Reading mutations in a nanobody designed against a CRM domain-containing protein

The starting design is a nanobody (VHH) with no reliably predicted position on its target, a CRM domain-containing protein from Pseudomonadota. All structures and effects described here are computed, not measured, with each variant judged at its predicted interface.

Target sequence: MKLTGTQIRHLRGLAHHKRTVVTVGLSGLTEGVINELDSVLTAHELVKIKLPAGSRLEKQTMLHQLCASTTATSIQLIGRIGIIYRPGEPPLIPLPGITRSS

Starting binder: EVQLVESGGGLVQPGRSLTLSCAASGFTFRTAFMGWYRQAPGKQRELVALIPEDEELYADSVKGRFTISRDNAKNSIYLQMNSLRPEDTALYYCAKLPLPSKKTRRLGPTYWGQGTQVTVSS

Computed backbone of the complex, before any changes:
Amino acid sequence: MKLTGTQIRHLRGLAHHKRTVVTVGLSGLTEGVINELDSVLTAHELVKIKLPAGSRLEKQTMLHQLCASTTATSIQLIGRIGIIYRPGEPPLIPLPGITRSS
Amino acid sequence: EVQLVESGGGLVQPGRSLTLSCAASGFTFRTAFMGWYRQAPGKQRELVALIPEDEELYADSVKGRFTISRDNAKNSIYLQMNSLRPEDTALYYCAKLPLPSKKTRRLGPTYWGQGTQVTVSS
Repeated sequence: MKLTGTQIRHLRGLAHHKRTVVTVGLSGLTEGVINELDSVLTAHELVKIKLPAGSRLEKQTMLHQLCASTTATSIQLIGRIGIIYRPGEPPLIPLPGITRSS
Repeated sequence: EVQLVESGGGLVQPGRSLTLSCAASGFTFRTAFMGWYRQAPGKQRELVALIPEDEELYADSVKGRFTISRDNAKNSIYLQMNSLRPEDTALYYCAKLPLPSKKTRRLGPTYWGQGTQVTVSS
């Protein structure tokens, strides 16, 4: 999924006050982690996760692997906190630049 | 059989440039997570650059100087290394990282090339 820069910035603003809902351990992308992420993305669409300690590149790599495993989009990585997004059908979170027809 | 063959290493002076190439075979290349690692003598291998589907990621130590690229028609990745420094001296490896799955336990590569030596010496 591709998001515009405006949409990414909007999602970053919404995520600022959210709590971390999933912590990824040193075992990485286990079946349990993937199942938990799938559930929370379905329920909330925009979630914060905590990644294991490591270099920024290692954390970015894991975040990309997580997004590929859950069909989600990476929004931001600050320190060990990753923000990922997966809209439902219909989406719960309105995005700028999308106009509803009535 | 997965094969990764690096080339393009050499001895260069500080401030010069090199381009590394990695020819890949034995797997579906277009969707693979590919990267470059390096290992200096007496140190652990470190990830230098990674190219997932549409994004290029870099270690802070090389950001702005190195560029990773992919050519799906040639099943190849490249590392353009500019403004080389003595601390860039290392054996450089092409690597294939695990495809995303529910059971992937590691972030690190599943396959490696033999490496190509880059030596930056004044």

Residues are numbered sequentially along each chain, not by an antibody convention. Each variant is made from the running best, initially the starting design, and compared with it.

Problem: What happens to binding when the binder carries R to G at position 105, in the CDR3 loop?

Solution: Binding probably improves, and this variant becomes the running best. G105 makes no lasting contact with the target, so contacts do not explain the gain. Removing a long side chain may give the loop room to settle.

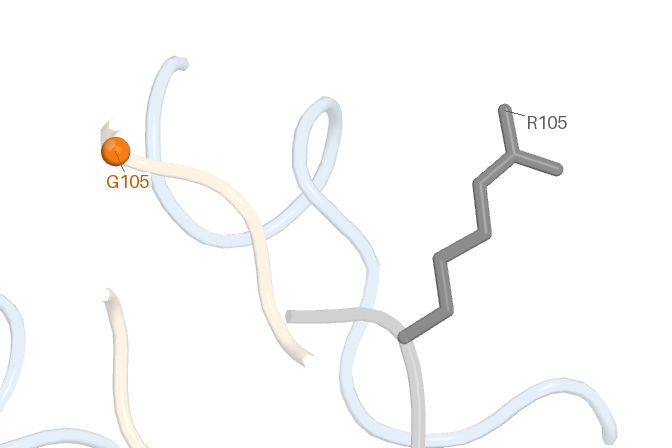
R to G at position 105, with the old binder overlaid on the new pose, the old residue gray and the new orange; target residues, blue in close-ups, are too distant to appear. Each close-up shows one of several predicted models, with close polar atoms joined by dashes; only those that persist from model to model count as bonds in the text.

Problem: Should I worry that P to K at position 100, in CDR3, might wreck binding?

Solution: No, it should enhance binding greatly, and the mutation is kept. Like the proline, K100 rests against target I34 and S69, but it adds a hydrogen bond to N35 and a backbone hydrogen bond to S69. Binder L97 and L107 also gain packing against target Q65 and E31, respectively. Proline is rigid and lacks a backbone NH, so replacing it plausibly helps the whole loop fit.

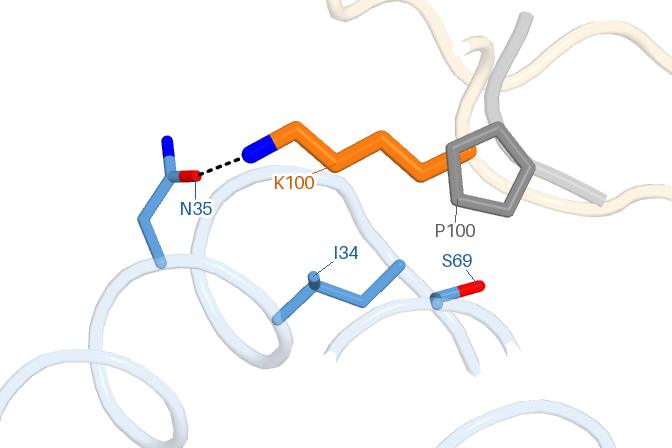
P to K at position 100, with target I34, N35 and S69.

Problem: Suppose L to F at position 107, in CDR3, is introduced. What happens to binding?

Solution: It probably weakens sharply, so L107 stays. The leucine nestles against target L29, T30, E31 and I34, with a backbone hydrogen bond to E31. With phenylalanine the binder shifts, and the ring meets target V24, G28, L29, P52, M62 and Q65. New backbone hydrogen bonds form, but binder F33, L47 and L97 lose packing. The ring may be too large for the leucine's niche.

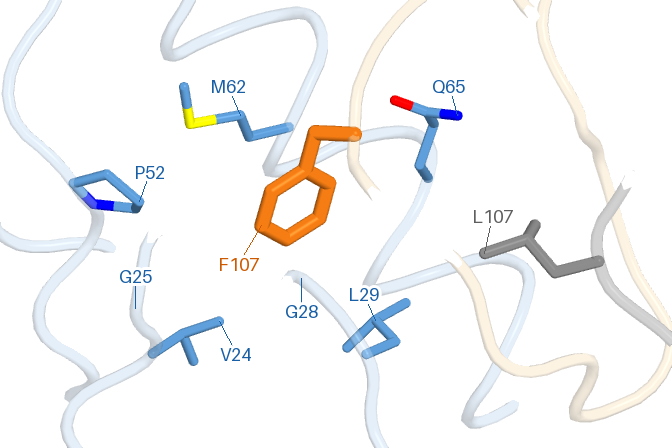
L to F at position 107, with the old binder overlaid on the new pose, near target V24, L29, M62 and Q65.

Problem: How does binding respond to three CDR3 mutations: K to Y at position 100, K to R at position 103 and R to K at position 106?

Solution: It probably stays level, and the running best is unchanged. Y100 keeps the packing with target I34 and S69 and the backbone bond to S69, and adds contact with E31. The bond to target N35 disappears, as does binder L97's packing against Q65. Position 103 remains unengaged, and 106 still only grazes target E31. This suggests that the backbone at 100 matters more than lysine itself.

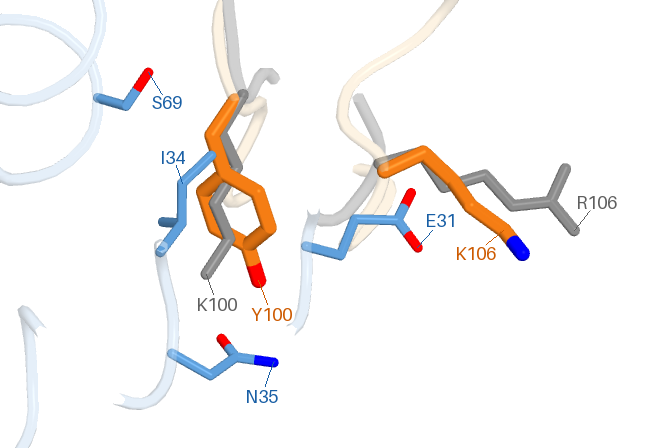
K to Y at position 100 and R to K at position 106, with target E31, I34, N35 and S69.

Problem: Is L to W at position 50, in CDR2, cause for worry?

Solution: Yes, binding is predicted to worsen greatly, and L50 stays. Leucine lies against target T61. Tryptophan hydrogen-bonds to T61 and also reaches target L57 and H64, while binder D60 gains a salt bridge to target R56. However, binder L57 parts from target L57, and binder K100 loses its bond to N35. The bulky ring may gain its contacts at the expense of the overall fit.

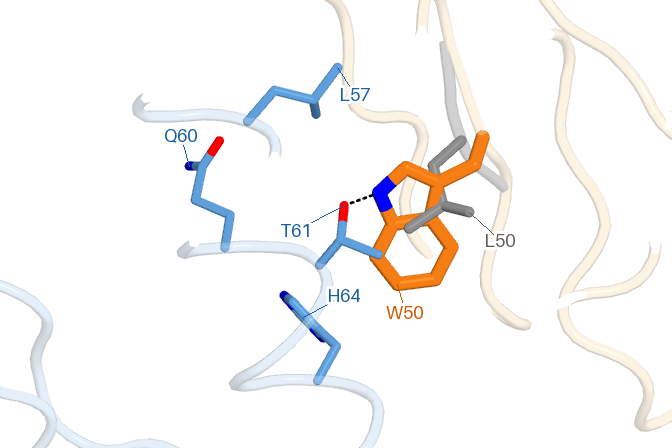
L to W at position 50, with target L57, Q60, T61 and H64.

Problem: Suppose the binder receives G to Y at position 105. What follows?

Solution: Binding likely weakens severely, so G105 remains. In the running best the glycine just brushes target E31, while the tyrosine variant cannot be placed reliably. Arginine and tyrosine both fare worse here, suggesting a need for glycine's small size or flexibility.

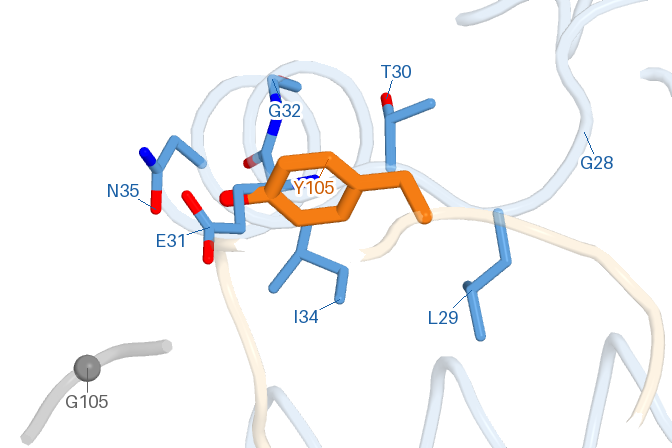
G to Y at position 105, overlaid on the earlier design's pose, near target L29, T30, E31 and I34.

Problem: What happens to binding with A to F at position 59, in CDR2?

Solution: It probably deteriorates greatly, and A59 stays. Alanine lightly touches target L57, whereas phenylalanine leaves the binder without a dependable pose. There may be no room for a ring at this edge of the interface.

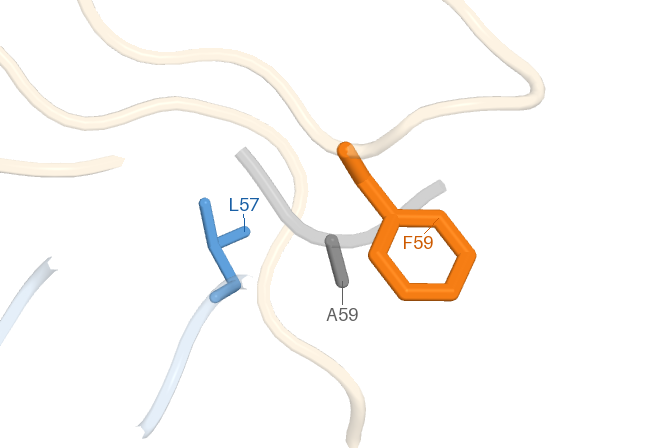
A to F at position 59, with target L57.

Problem: Should I worry about combining F to I at position 33 (CDR1), E to P at position 53 (CDR2) and S to D at position 101 (CDR3)?

Solution: No, binding should improve, and all three mutations enter the running best. I33 keeps the phenylalanine's contacts with target H64 and Q65 but not A68. Positions 53 and 101 have no consistent target contact before or after, and binder L57 loses its packing with target L57. These contacts do not explain the gain, and no single mutation can take the credit.

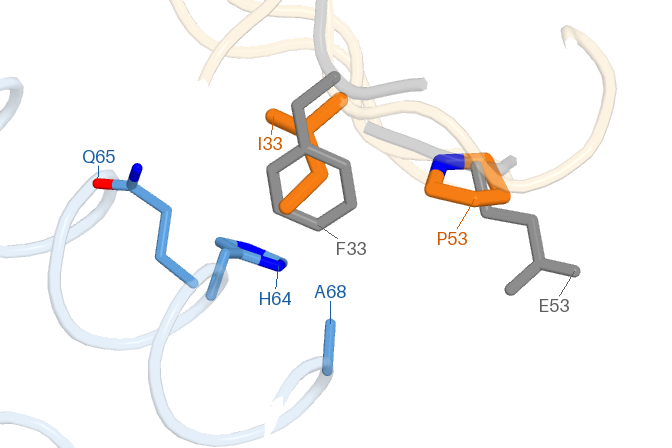
F to I at position 33 and E to P at position 53, with target H64, Q65 and A68.

Problem: Suppose L to Q at position 50, K to L at position 102 (CDR3) and L to W at position 107 arrive together. What happens?

Solution: Binding probably falls steeply, and none is kept. Beforehand, binder L50 meets target T61, K102 skims T71, and L107 fills its niche by L29 and I34. Afterward there is no trustworthy pose. A large ring at 107 is suspect, given the phenylalanine result, but this variant cannot separate the causes.

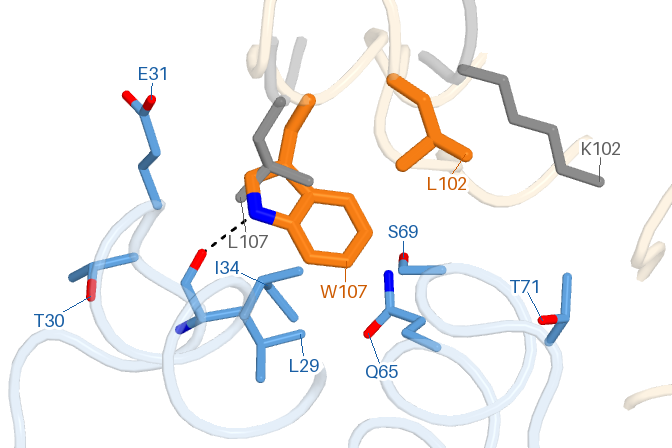
L to W at position 107 and K to L at position 102, near target L29, E31, I34 and T71.

Problem: What becomes of binding with P to S at position 52 (CDR2), R to K at position 106 and L to I at position 107?

Solution: It probably deteriorates, so the running best stands. Binder P52's packing against target H64 fades to a light touch, as does the salt bridge that R106 now makes with target E31. I107 keeps most of the leucine's contacts but misses target I34. Binder L57 regains target L57, yet the losses together seem to outweigh that.

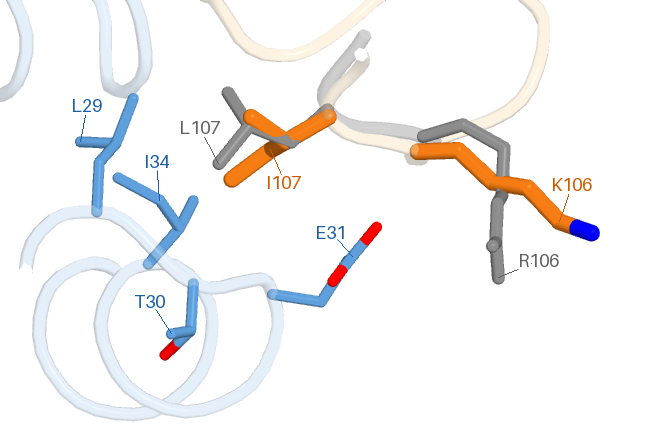
L to I at position 107 and R to K at position 106, with target L29, T30, E31 and I34.

Problem: Might L to Q at position 50, on its own, wreck binding?

Solution: Yes, binding is predicted to be far worse, and L50 stays. Glutamine preserves the contact with target T61 and even adds a hydrogen bond to it. That bond may not repay the cost of taking a polar amide out of water. Together with the tryptophan result, this points to a medium-sized hydrophobic side chain here.

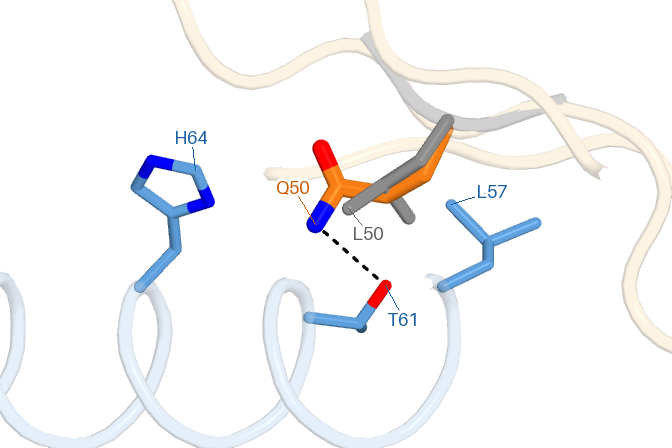
L to Q at position 50, with target L57, T61 and H64.

Problem: Suppose CDR3 takes L to A at position 97, G to Y at position 105 and R to Y at position 106. How does binding fare?

Solution: It likely weakens greatly, and the variant is dropped. In the running best, L97 leans on target Q65, G105 lies beside target E31, and R106 pairs with E31's charge. The variant has no settled placement. Y105 alone has that effect in an earlier variant, so it may suffice here.

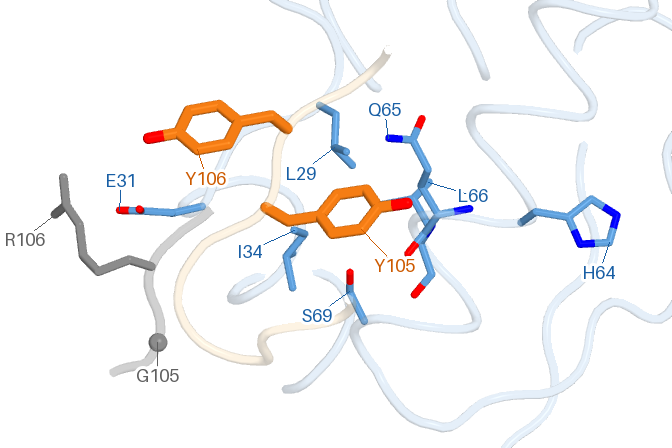
G to Y at position 105 and R to Y at position 106, overlaid on the earlier design's pose, near target L29, E31, I34 and Q65.

Problem: What happens to binding when the only mutation is R to K at position 106?

Solution: It probably stays level, and R106 is retained. The salt bridge to target E31 gives way to a glancing contact, so it seems dispensable, at least while the positive charge remains. The earlier decline with S52, K106 and I107 therefore more likely involves position 52, position 107 or both.

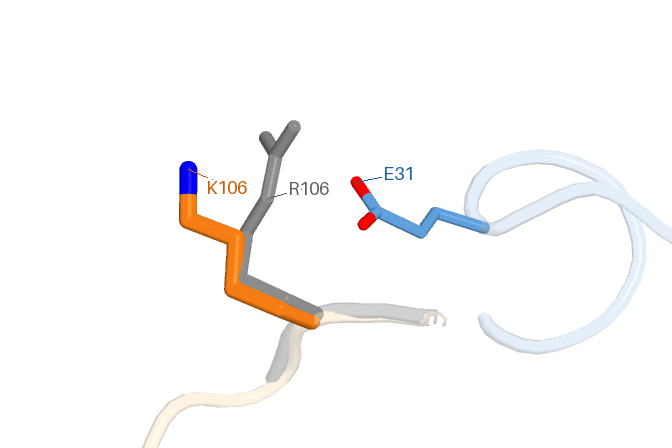
R to K at position 106, with target E31.

Problem: Should I be concerned about P to Q at position 52, E to K at position 55 (CDR2) and L to K at position 107?

Solution: Yes, predicted binding is far worse, and none carries forward. Binder P52 and E55 both sit against target H64, with E55 hydrogen-bonding to it, while L107 covers the patch around target L29. The variant has no reliable pose. Reversing the charge beside H64 or putting a charge in the leucine's niche could be responsible, though neither is isolated.

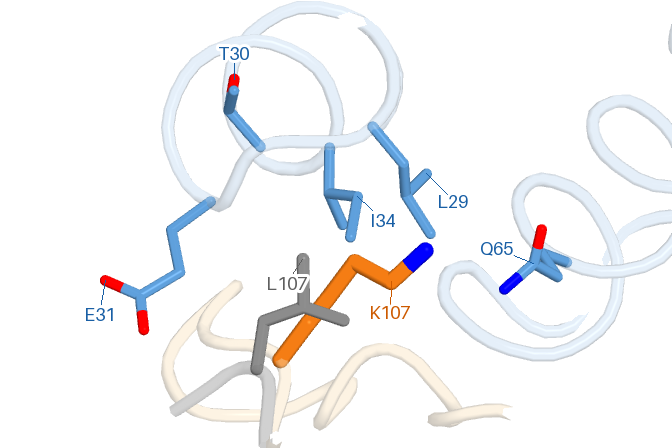
L to K at position 107, overlaid on the earlier design's pose, with target L29, T30, E31, I34 and Q65.

Problem: Suppose I to H at position 33, R to Y at position 106 and L to Y at position 107 are introduced. What happens?

Solution: Binding probably weakens severely, and the running best holds. With no convincing pose, the variant shows nothing to replace I33's packing on target H64 and Q65, R106's salt bridge or L107's contacts. The result fits an intolerance of rings at 107, although the other mutations may contribute.

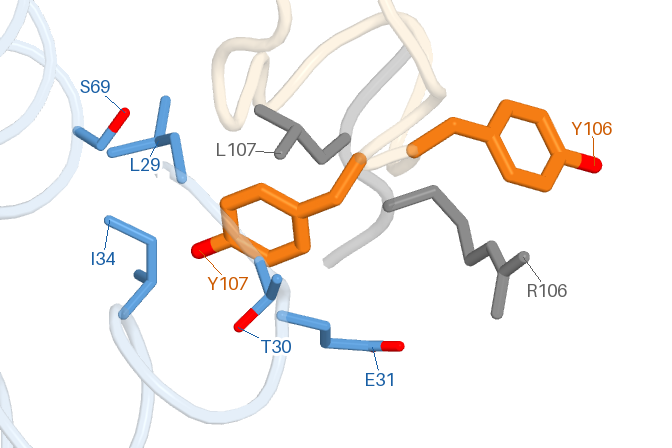
L to Y at position 107 and R to Y at position 106, with target L29, T30, E31, I34 and S69.

Problem: How does binding change with L to W at position 97, R to K at position 106 and L to N at position 107?

Solution: It probably deteriorates greatly, and the variant is set aside. The binder moves, with W97 reaching target T61 as well as Q65, and K106 leaving E31 to graze L29 and Q65. N107 trades the leucine's contacts for packing against target G28 and hydrogen bonds to the backbone of S27 and L29. Binder I33, P98 and L99 all lose their hold on target Q65. Since K106 alone changes little, added bulk at 97 or polarity at 107 is the likelier cause.

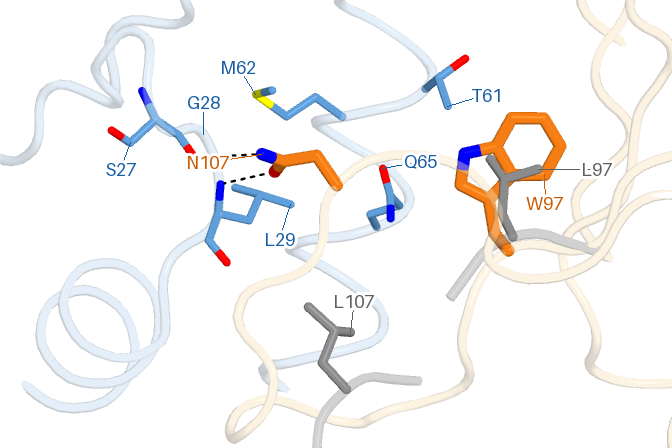
L to N at position 107 and L to W at position 97, with the old binder overlaid on the new pose, near target S27, G28, L29, T61 and Q65.

The best design overall carries I33, P53, K100, D101 and G105. It has a confidently modelled interface and is predicted to bind far better than the starting design.

Final binder: EVQLVESGGGLVQPGRSLTLSCAASGFTFRTAIMGWYRQAPGKQRELVALIPPDEELYADSVKGRFTISRDNAKNSIYLQMNSLRPEDTALYYCAKLPLKDKKTGRLGPTYWGQGTQVTVSS

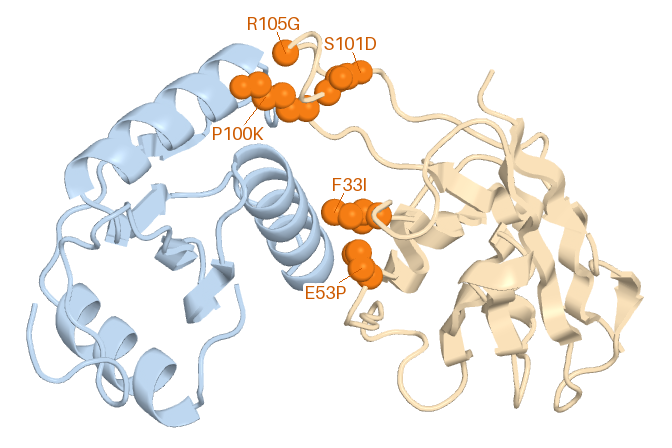
The whole final complex, with the target pale blue, the binder pale orange and the side chains that differ from the start as orange spheres.

The predictions favor a binder that covers the target helix from L57 to S69 with compact hydrophobic side chains. Binder L50 meets T61, I33 and P52 meet H64, and I33, L97 and L99 gather around Q65. Framework L47 rests on target L57, and binder L57 on target Q60. Hydrogen bonds from binder E55 to H64 and from the P98 backbone to Q65 complete this face.

Around target L29 to N35, they favor leucine at binder position 107, glycine at 105, and a residue at 100 that can pack against I34 while bonding to S69 through its backbone, as lysine and tyrosine do. Either arginine or lysine serves at 106. They disfavor proline at 100, large side chains at 59 and 105, tryptophan or glutamine at 50, and an aromatic ring at 107. Polar residues at 107 also look unfavorable, though they appear only alongside other mutations.